# Side-chain changes in a minibinder designed against BamE

The target was BamE from Comamonadaceae, a subunit of the machine that assembles beta-barrel proteins in the bacterial outer membrane. The site was a beta-sheet face with adjoining loops, offering aromatic, aliphatic and charged side chains as well as exposed backbone. All structures and binding outcomes reported here came from computation, and none was measured.

Target sequence (possibly a single domain): MNTGRRLALGCALAAAAWLVGCASEPQWVPAGASRAEVLQQLGAPTATYALPTGERLQYSRQPAGFEVNNVDLDASGRVVAVTQELQEIRFGQILVDQWRVADVLRTFGRPEEISRVWSFQGEVWQWRYRQLNTPRLLYIYIDPQGVVRRYHTGDDLRFVPPNRP

Starting binder, 64 residues: MIEILAYTLQKLEDNIYFLQVRYKDKDGKKKTKIGEIDKPDKEVKDLFKDKKKVYDFIYKYVLK

Modelled complex:
């Protein structure tokens, strides 16, 4: 007769633990890690890009977060670089009058917002980032032909208290 | 009933100013609008030094 065993539902507890997931940071991925190890640690990338030298796995925290991390793999599928692109020291890589939408997407991913300003024919793409713990915005101006014509930064007013007149 | 919550006006290179406005729209939703002011004359530049005049400019030309 069944003796009344206590069934520890280990599968349910294990499933709950896996559903919580690990908070993994791209900077913890070592050089030389395989593609499979990157996916195991960071999950599915937001986007992937073919590179002449291999492949880029892009991990964007936009629109809610402040980072876009590019995990670059060589031709053998091994990590050669992990780059957090949304840093002011890196924005000089943006080549005005040369970069196009594809260069922007491959570097920074999709913006958190696309706006227009009446003085510029085209779109203003923006990304959230932090500089010295201050929320900031990167703005990239893209004309109707998809060419980058300007970039600059500014404070994120969503984090500024209302001004009094 | 539109209410300005905050703004910044920053000088970019070459006589261009970038405006960011945080506001409540008529439905009470918080929104952000951006704008550029290219080659403002002296009268407009002097306006930028007075917050109340900037608020009037934003209401009249930016958020209307």
């Amino acid at each position: 007769m069944n003796t009344g065993r206590r069934l520890a539902l280990g599968c349910a507890l294990a499933a709950a633990a896996w559903l919580v997931g690990c908070a993994s940071e791209p900077q913890w991925v070592p050089a030389g890690a395989s593609r499979a190890e990157v996916l195991q640690q960071l999950g599915a990338p937001t986007a992937t890009y073919a590179l002449p030298t291999g492949e880029r796995l892009q991990y964007s925290r936009q629109p809610a977060g402040f980072e876009v991390n590019n995990v670059d793999l060589d031709a053998s599928g091994r990590v050669v670089a992990v780059t957090q692109e949304l840093q002011e020291i890196r924005f000089g890589q943006i080549l005005v009058d040369q970069w196009r939408v594809a260069d922007v997407l491959r570097t920074f991913g999709r913006p958190e917002e696309i706006s227009r300003v009446w003085s510029f024919q085209g779109e203003v793409w923006q990304w959230r980032y932090r500089q010295l713990n201050t929320p900031r915005l990167l703005y990239i101006y893209i004309d109707p032909q998809g060419v980058v014509r300007r970039y600059h930064t500014g404070d994120d007013l969503r984090f500024v208290p209302p001004n009094r007149p | 009933m539109i209410e300005i919550l905050a703004y910044t006006l920053q000088k970019l290179e070459d006589n261009i100013y970038f405006l960011q406005v945080r506001y409540k729209d008529k439905d009470g939703k918080k929104k952000t609008k951006i704008g550029e002011i290219d080659k403002p004359d002296k009268e407009v530049k002097d306006l930028f030094k007075d917050k109340k005049k900037v608020y009037d400019f934003i209401y009249k030309y930016v958020l209307k």

The binder met the site mainly through three strands. Its first two lay against target His152 and Leu157, while its third crossed target Val117 and Tyr141. Each mutant was built from and compared with the working design, the best one up to that point.

## p.Gln10Glu

Binder Gln10, in the first strand, hydrogen-bonded to the backbone of target Thr153. With glutamate there, the mutant ranked worse and was dropped. Glu10 only grazed Thr153. Glutamine's amide can donate a hydrogen bond whereas a carboxylate cannot, which probably explains the loss.

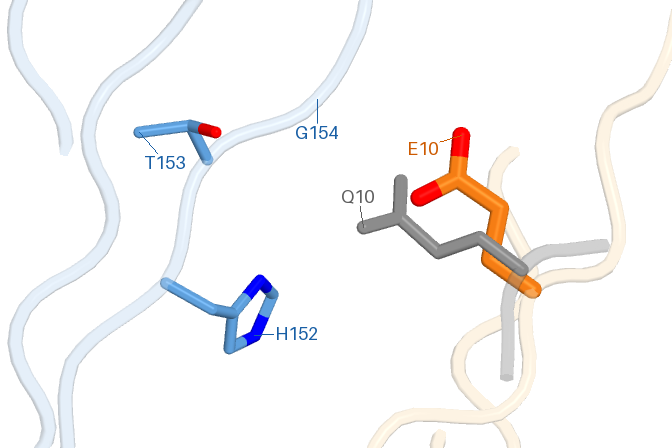
Binder p.Gln10Glu is shown near target His152, Thr153 and Gly154, with the old side chain gray, the new one orange and target residues blue. These views use one predicted model apiece and draw its polar contacts as dashes; the description keeps to bonds found in a majority of the models.

## p.Glu36Phe

In the third strand, binder Glu36 lay against target Val117 and Tyr141, hydrogen-bonded to Ser119 and Tyr141, and formed a salt bridge with Arg150. Phenylalanine caused a large predicted loss. The complex could not be modelled reliably, so the cause was uncertain, but a rigid ring may have been too bulky here.

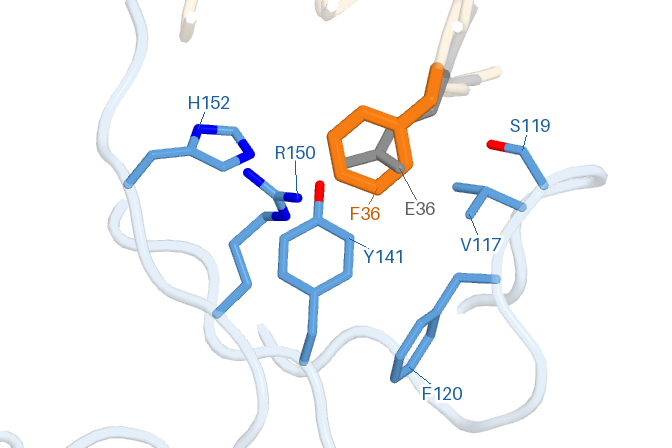
Binder p.Glu36Phe is shown with target Val117, Ser119, Tyr141 and Arg150.

## p.Ile34Tyr

Binder Ile34, also in the third strand, nestled against target Ser115, Val117 and Val124. The tyrosine mutant ranked far worse. No dependable binding arrangement emerged, suggesting that the long phenolic side chain did not fit where compact isoleucine had.

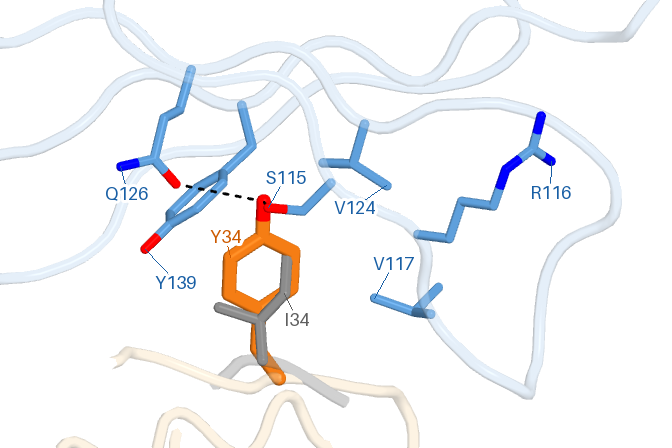
Binder p.Ile34Tyr is shown with target Ser115, Val117, Val124 and Tyr139.

## p.Val21Ala

Binder Val21, in the second strand, had only glancing contact with target Leu157. Shortening it to alanine left predicted affinity about the same, and valine stayed. Ala21 was equally peripheral, although binder Glu36 picked up contact with target Ser119. This side chain seemed to contribute little to the interface.

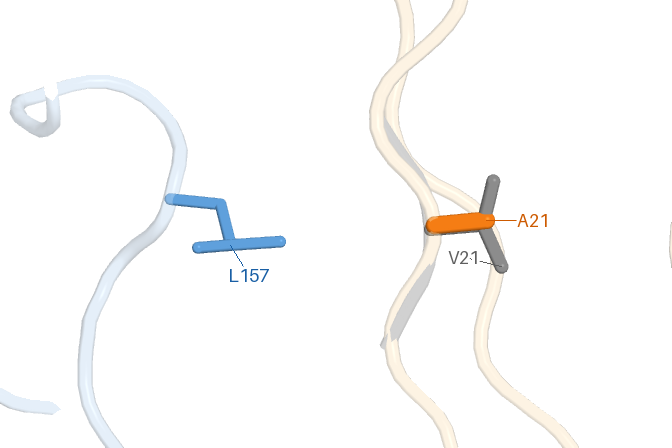
Binder p.Val21Ala is shown with target Leu157.

## p.Leu12Tyr

From the first strand, binder Leu12 rested against target His152. Replacing it with tyrosine gave a much poorer predicted binder, whose placement on the target was uncertain. Tyrosine can stack with histidine, but this spot may have suited the smaller, nonpolar shape of leucine.

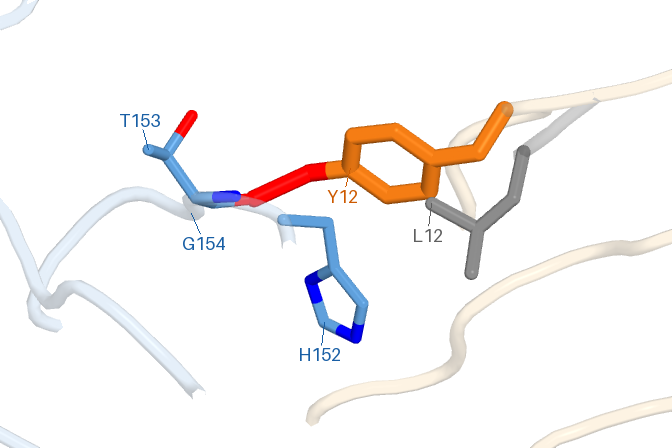
Binder p.Leu12Tyr is shown with target His152, Thr153 and Gly154.

## p.Phe18Gln

Binder Phe18, in the second strand, sat against the rings of target Tyr139 and His152. The glutamine mutant underperformed badly in silico and yielded no trustworthy complex. A flexible, polar side chain presumably could not replace the broad, flat surface of phenylalanine.

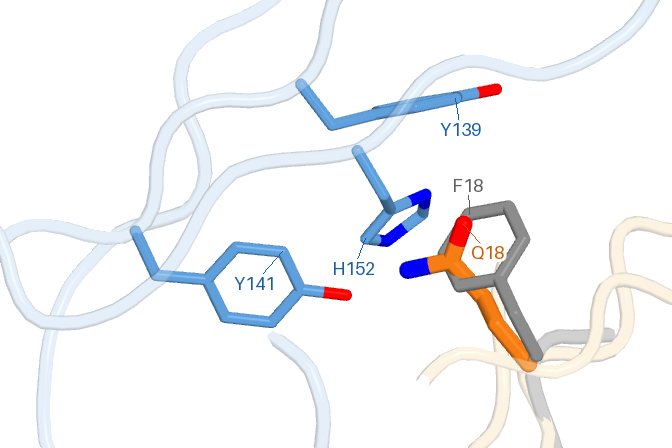
Binder p.Phe18Gln is overlaid on the earlier design's pose, with target Tyr139, Tyr141 and His152.

## p.Gly35Glu

Binder Gly35, in the third strand, merely brushed target Val117. With glutamate in its place, the mutant ranked better and became the working design. Glu35 lay against target Trp118 and hydrogen-bonded to its backbone, while binder Glu36 gained a backbone hydrogen bond to target Ser119. The added side chain probably helped by reaching this loop, and replacing flexible glycine may also have steadied the strand.

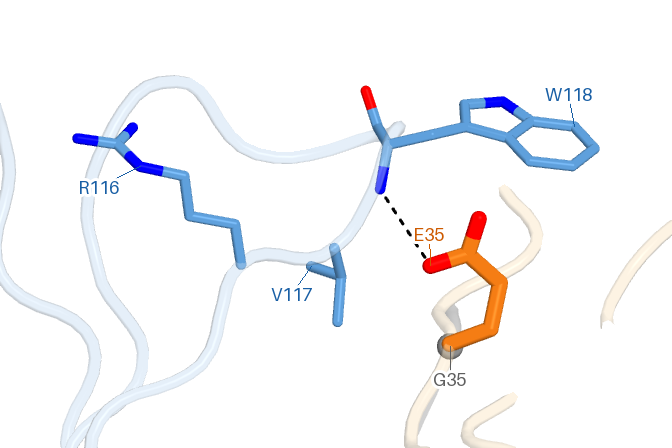
Binder p.Gly35Glu is shown with target Arg116, Val117 and Trp118.

## p.Phe18Leu

Binder Phe18, the partner of target Tyr139 and His152, was next changed to leucine. Predicted affinity was far lower, and the binding geometry was unresolved. Since leucine is also hydrophobic, this result and the glutamine result together pointed to a need for the ring's size and shape.

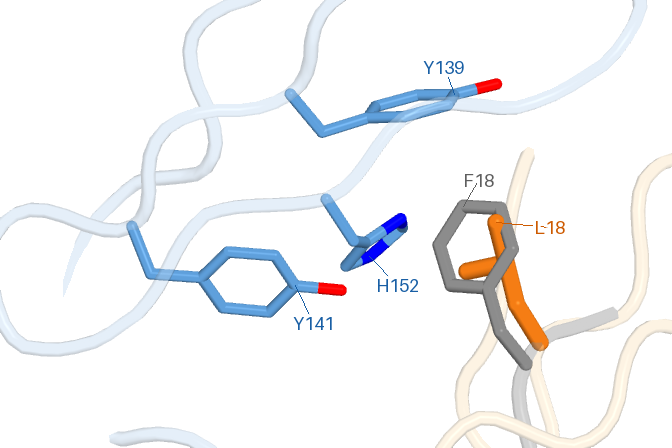
Binder p.Phe18Leu is shown with target Tyr139, Tyr141 and His152.

## p.Leu12Gln and p.Ile34Leu

This mutant paired glutamine at binder position 12 with leucine at 34. Leu12 had touched target His152, and Ile34 had touched target Ser115, Val117, Val124 and, in the working design, Tyr139. The pair produced a large predicted loss, with no reliable model of the complex. Two nonpolar contacts may have been disturbed, but this mutant alone could not separate their effects.

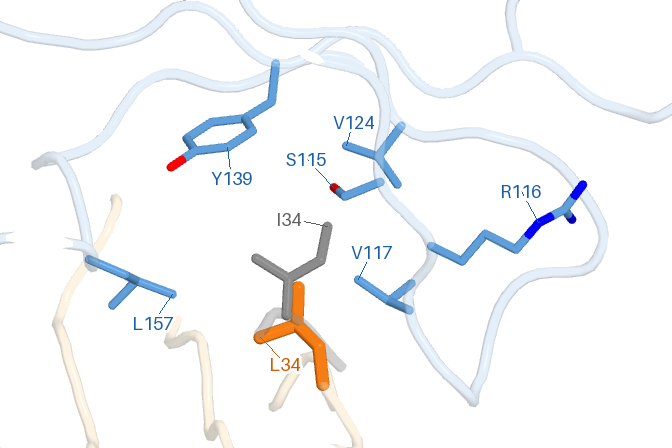
The binder's p.Ile34Leu change is shown with target Ser115, Val117, Val124 and Tyr139.

## p.Ile34Gln

Glutamine replaced binder Ile34 against target Ser115, Val117, Val124 and Tyr139. The mutant ranked far worse. Gln34 hydrogen-bonded to target Ser115 and Gln126 but gave up the nonpolar packing.

Elsewhere, binder Gln20 gained a hydrogen bond to target Tyr139 and lost one to the Leu157 backbone, and binder Glu36 gained contact with Ser119. Binder Thr8 and Lys51 lost touch with target Leu157 and Pro165, respectively. The new polar bonds apparently did not compensate for isoleucine's close fit.

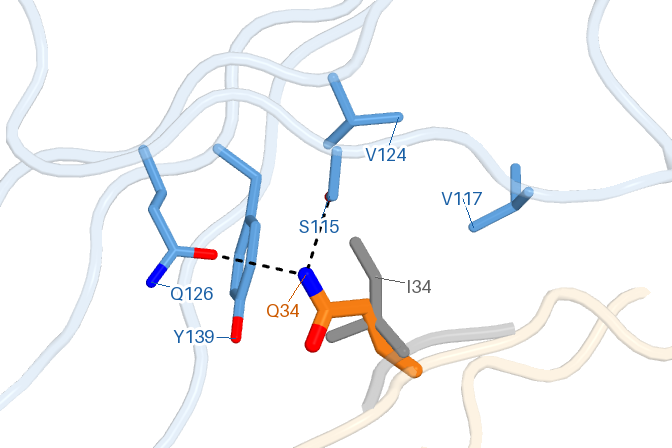
Binder p.Ile34Gln is shown with target Ser115, Val117, Val124, Gln126 and Tyr139.

## p.Ile34Leu

Here leucine alone replaced binder Ile34 at the same patch of target Ser115, Val117, Val124 and Tyr139. It made a poorer predicted binder. Leu34 retained only the Tyr139 contact, though binder Leu5 gained one with target Pro162. Isoleucine branches closer to the backbone than its isomer, which likely suited both the strand and the patch. The loss was smaller than in the double mutant, implying that p.Leu12Gln had added to the harm there.

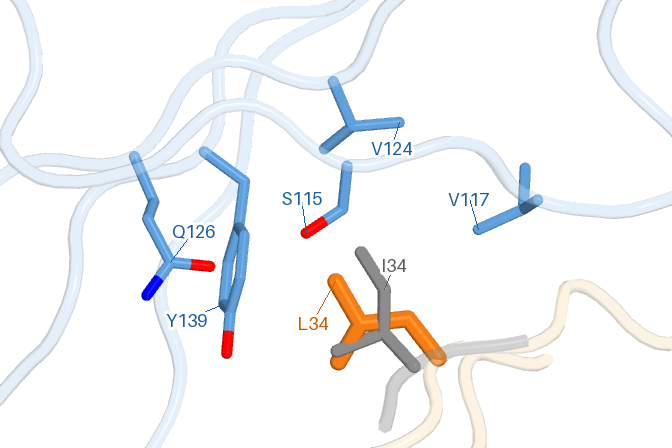
Binder p.Ile34Leu is shown with target Ser115, Val117, Val124 and Tyr139.

## p.Glu35Gln

Binder Glu35 touched target Trp118 and hydrogen-bonded to its backbone. The glutamine mutant ranked about level, so glutamate was retained. Gln35 preserved both interactions and also contacted target Val117. Binder Leu12 gained contact with target Arg150, while binder Glu36 lost its backbone bond to Ser119. Reach and hydrogen bonding therefore seemed more important than charge at position 35.

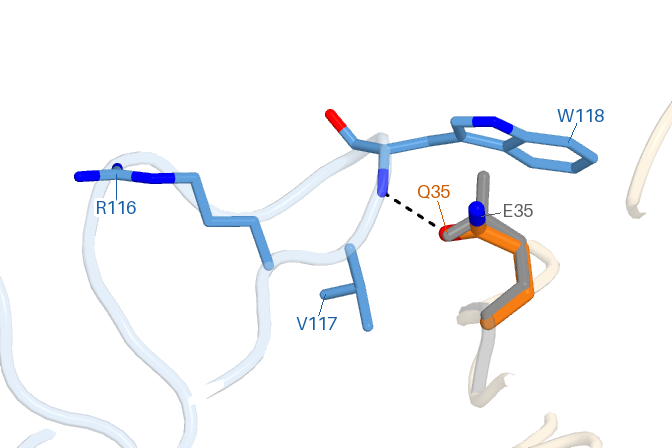
Binder p.Glu35Gln is shown with target Arg116, Val117 and Trp118.

## p.Ile16Leu and p.Glu36Leu

Binder positions 16 and 36 both became leucine. Ile16, in the second strand, had skimmed target Arg150. Glu36 had touched target Val117, hydrogen-bonded to Ser119 and Tyr141, and paired with Arg150. The mutant outperformed the working design in silico, and both changes were carried forward.

Leu16 remained marginal, whereas Leu36 fitted against target Val117, Ser119 and Tyr141 without glutamate's polar bonds. Binder Lys51 lost contact with target Pro165. Leucine may have covered this partly nonpolar surface without phenylalanine's bulk or the cost of burying a charge. Neither change was tested alone, so the credit could not be assigned, but the salt bridge was dispensable in this combination.

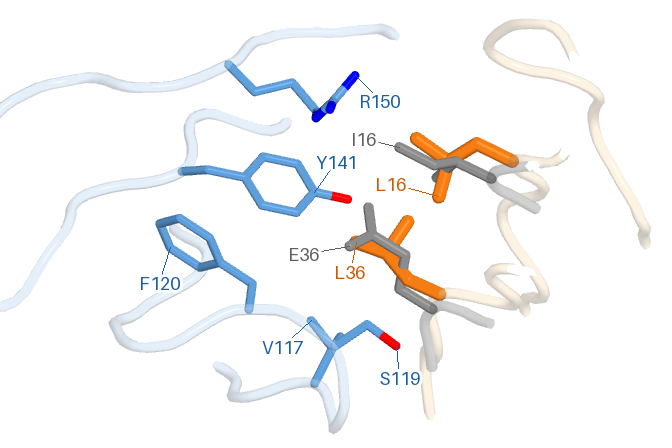
Binder p.Glu36Leu and p.Ile16Leu are shown with target Val117, Ser119, Tyr141 and Arg150.

## p.Val62Ile

Binder Val62, in the second helix, had no persistent contact with the target. Isoleucine brought no appreciable predicted gain or loss and was not adopted. It too stayed clear of the target, so its extra carbon probably had nothing there to engage.

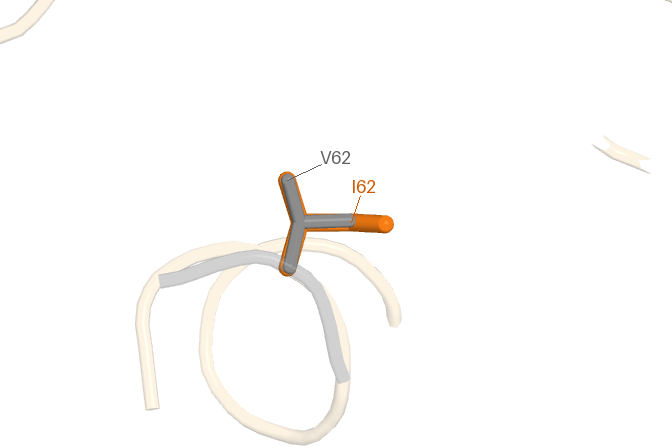
Binder p.Val62Ile is shown, with no target residue near enough to be drawn.

## p.Ala6Val

Binder Ala6, in the first strand, lay just within reach of target Leu157, Pro161 and Asn163. Valine raised predicted affinity and entered the working design. Val6 made firm contact with Leu157, although binder Gln20 lost its hydrogen bond to that residue's backbone. The added methyl groups likely filled a gap beside the target leucine, and valine also tends to favor strands.

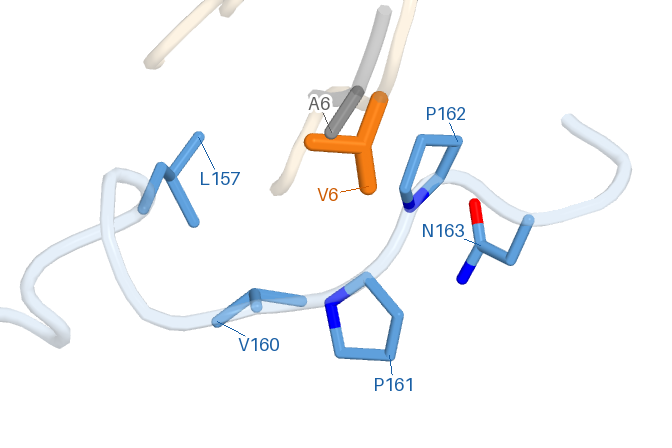
Binder p.Ala6Val is shown with target Leu157, Pro161, Pro162 and Asn163.

## p.Glu13Trp

In the working design, binder Glu13 of the first strand formed a salt bridge with target Arg150. The tryptophan mutant ranked worse and was discarded. Trp13 found no lasting partner on the target, so the change probably removed a useful charge pair and supplied nothing in return.

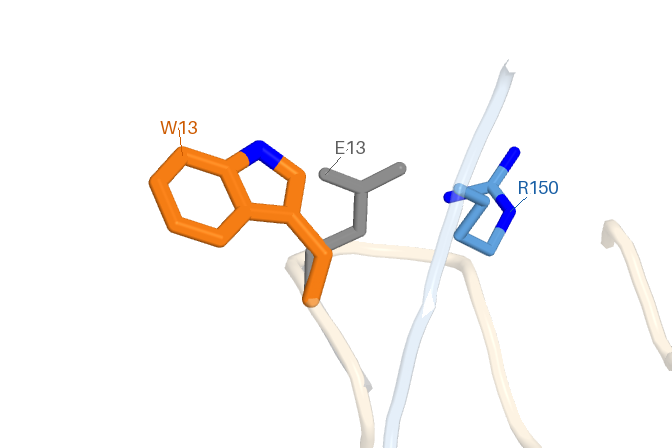
Binder p.Glu13Trp is shown with target Arg150.

## The final design

The best design overall carried p.Ala6Val, p.Ile16Leu, p.Gly35Glu and p.Glu36Leu. It ranked far better than the start, and its interface was predicted with confidence.

Final sequence: MIEILVYTLQKLEDNLYFLQVRYKDKDGKKKTKIELIDKPDKEVKDLFKDKKKVYDFIYKYVLK

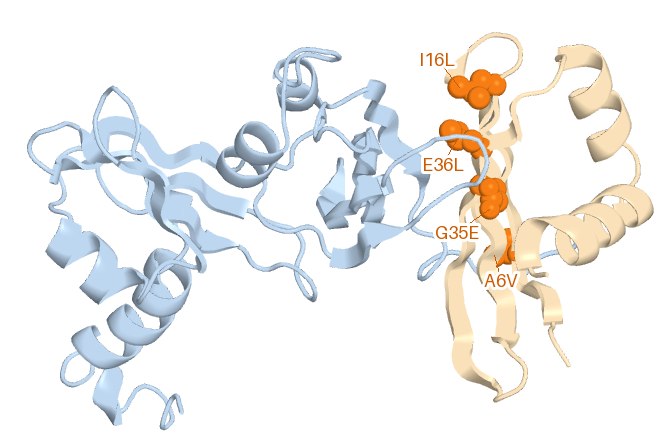
The final complex is shown with the target pale blue, the binder pale orange and side chains that differ from the start as orange spheres.

## What the predictions favored

The predictions favored closely fitted nonpolar side chains at the center of the interface. These were binder Phe18 against target Tyr139 and His152, binder Leu12 against His152, and binder Ile34 against Ser115, Val117, Val124 and Tyr139. Leucine at binder position 36, introduced alongside Leu16, suited target Val117 and Tyr141.

Around this center, the models favored valine at binder position 6 beside target Leu157, and glutamate or glutamine at 35 to reach Trp118. They also favored an amide at 10 for the Thr153 backbone and an acid at 13 for Arg150. Binder Leu5, Thr8, Gln20 and Arg22 engaged the target stretch from Asp155 to Asn163, while binder Phe57 and Tyr61 met Trp118 and Tyr55 met Pro165, but these positions were not varied. The changes at binder positions 21 and 62 made little difference.

By these predictions, a binder should avoid large rings at positions 12, 13, 34 and 36, glutamine at 18, 34 and probably 12, and glutamate at 10. Even leucine was disfavored at 18 and 34, where shape appeared to matter as well as hydrophobicity.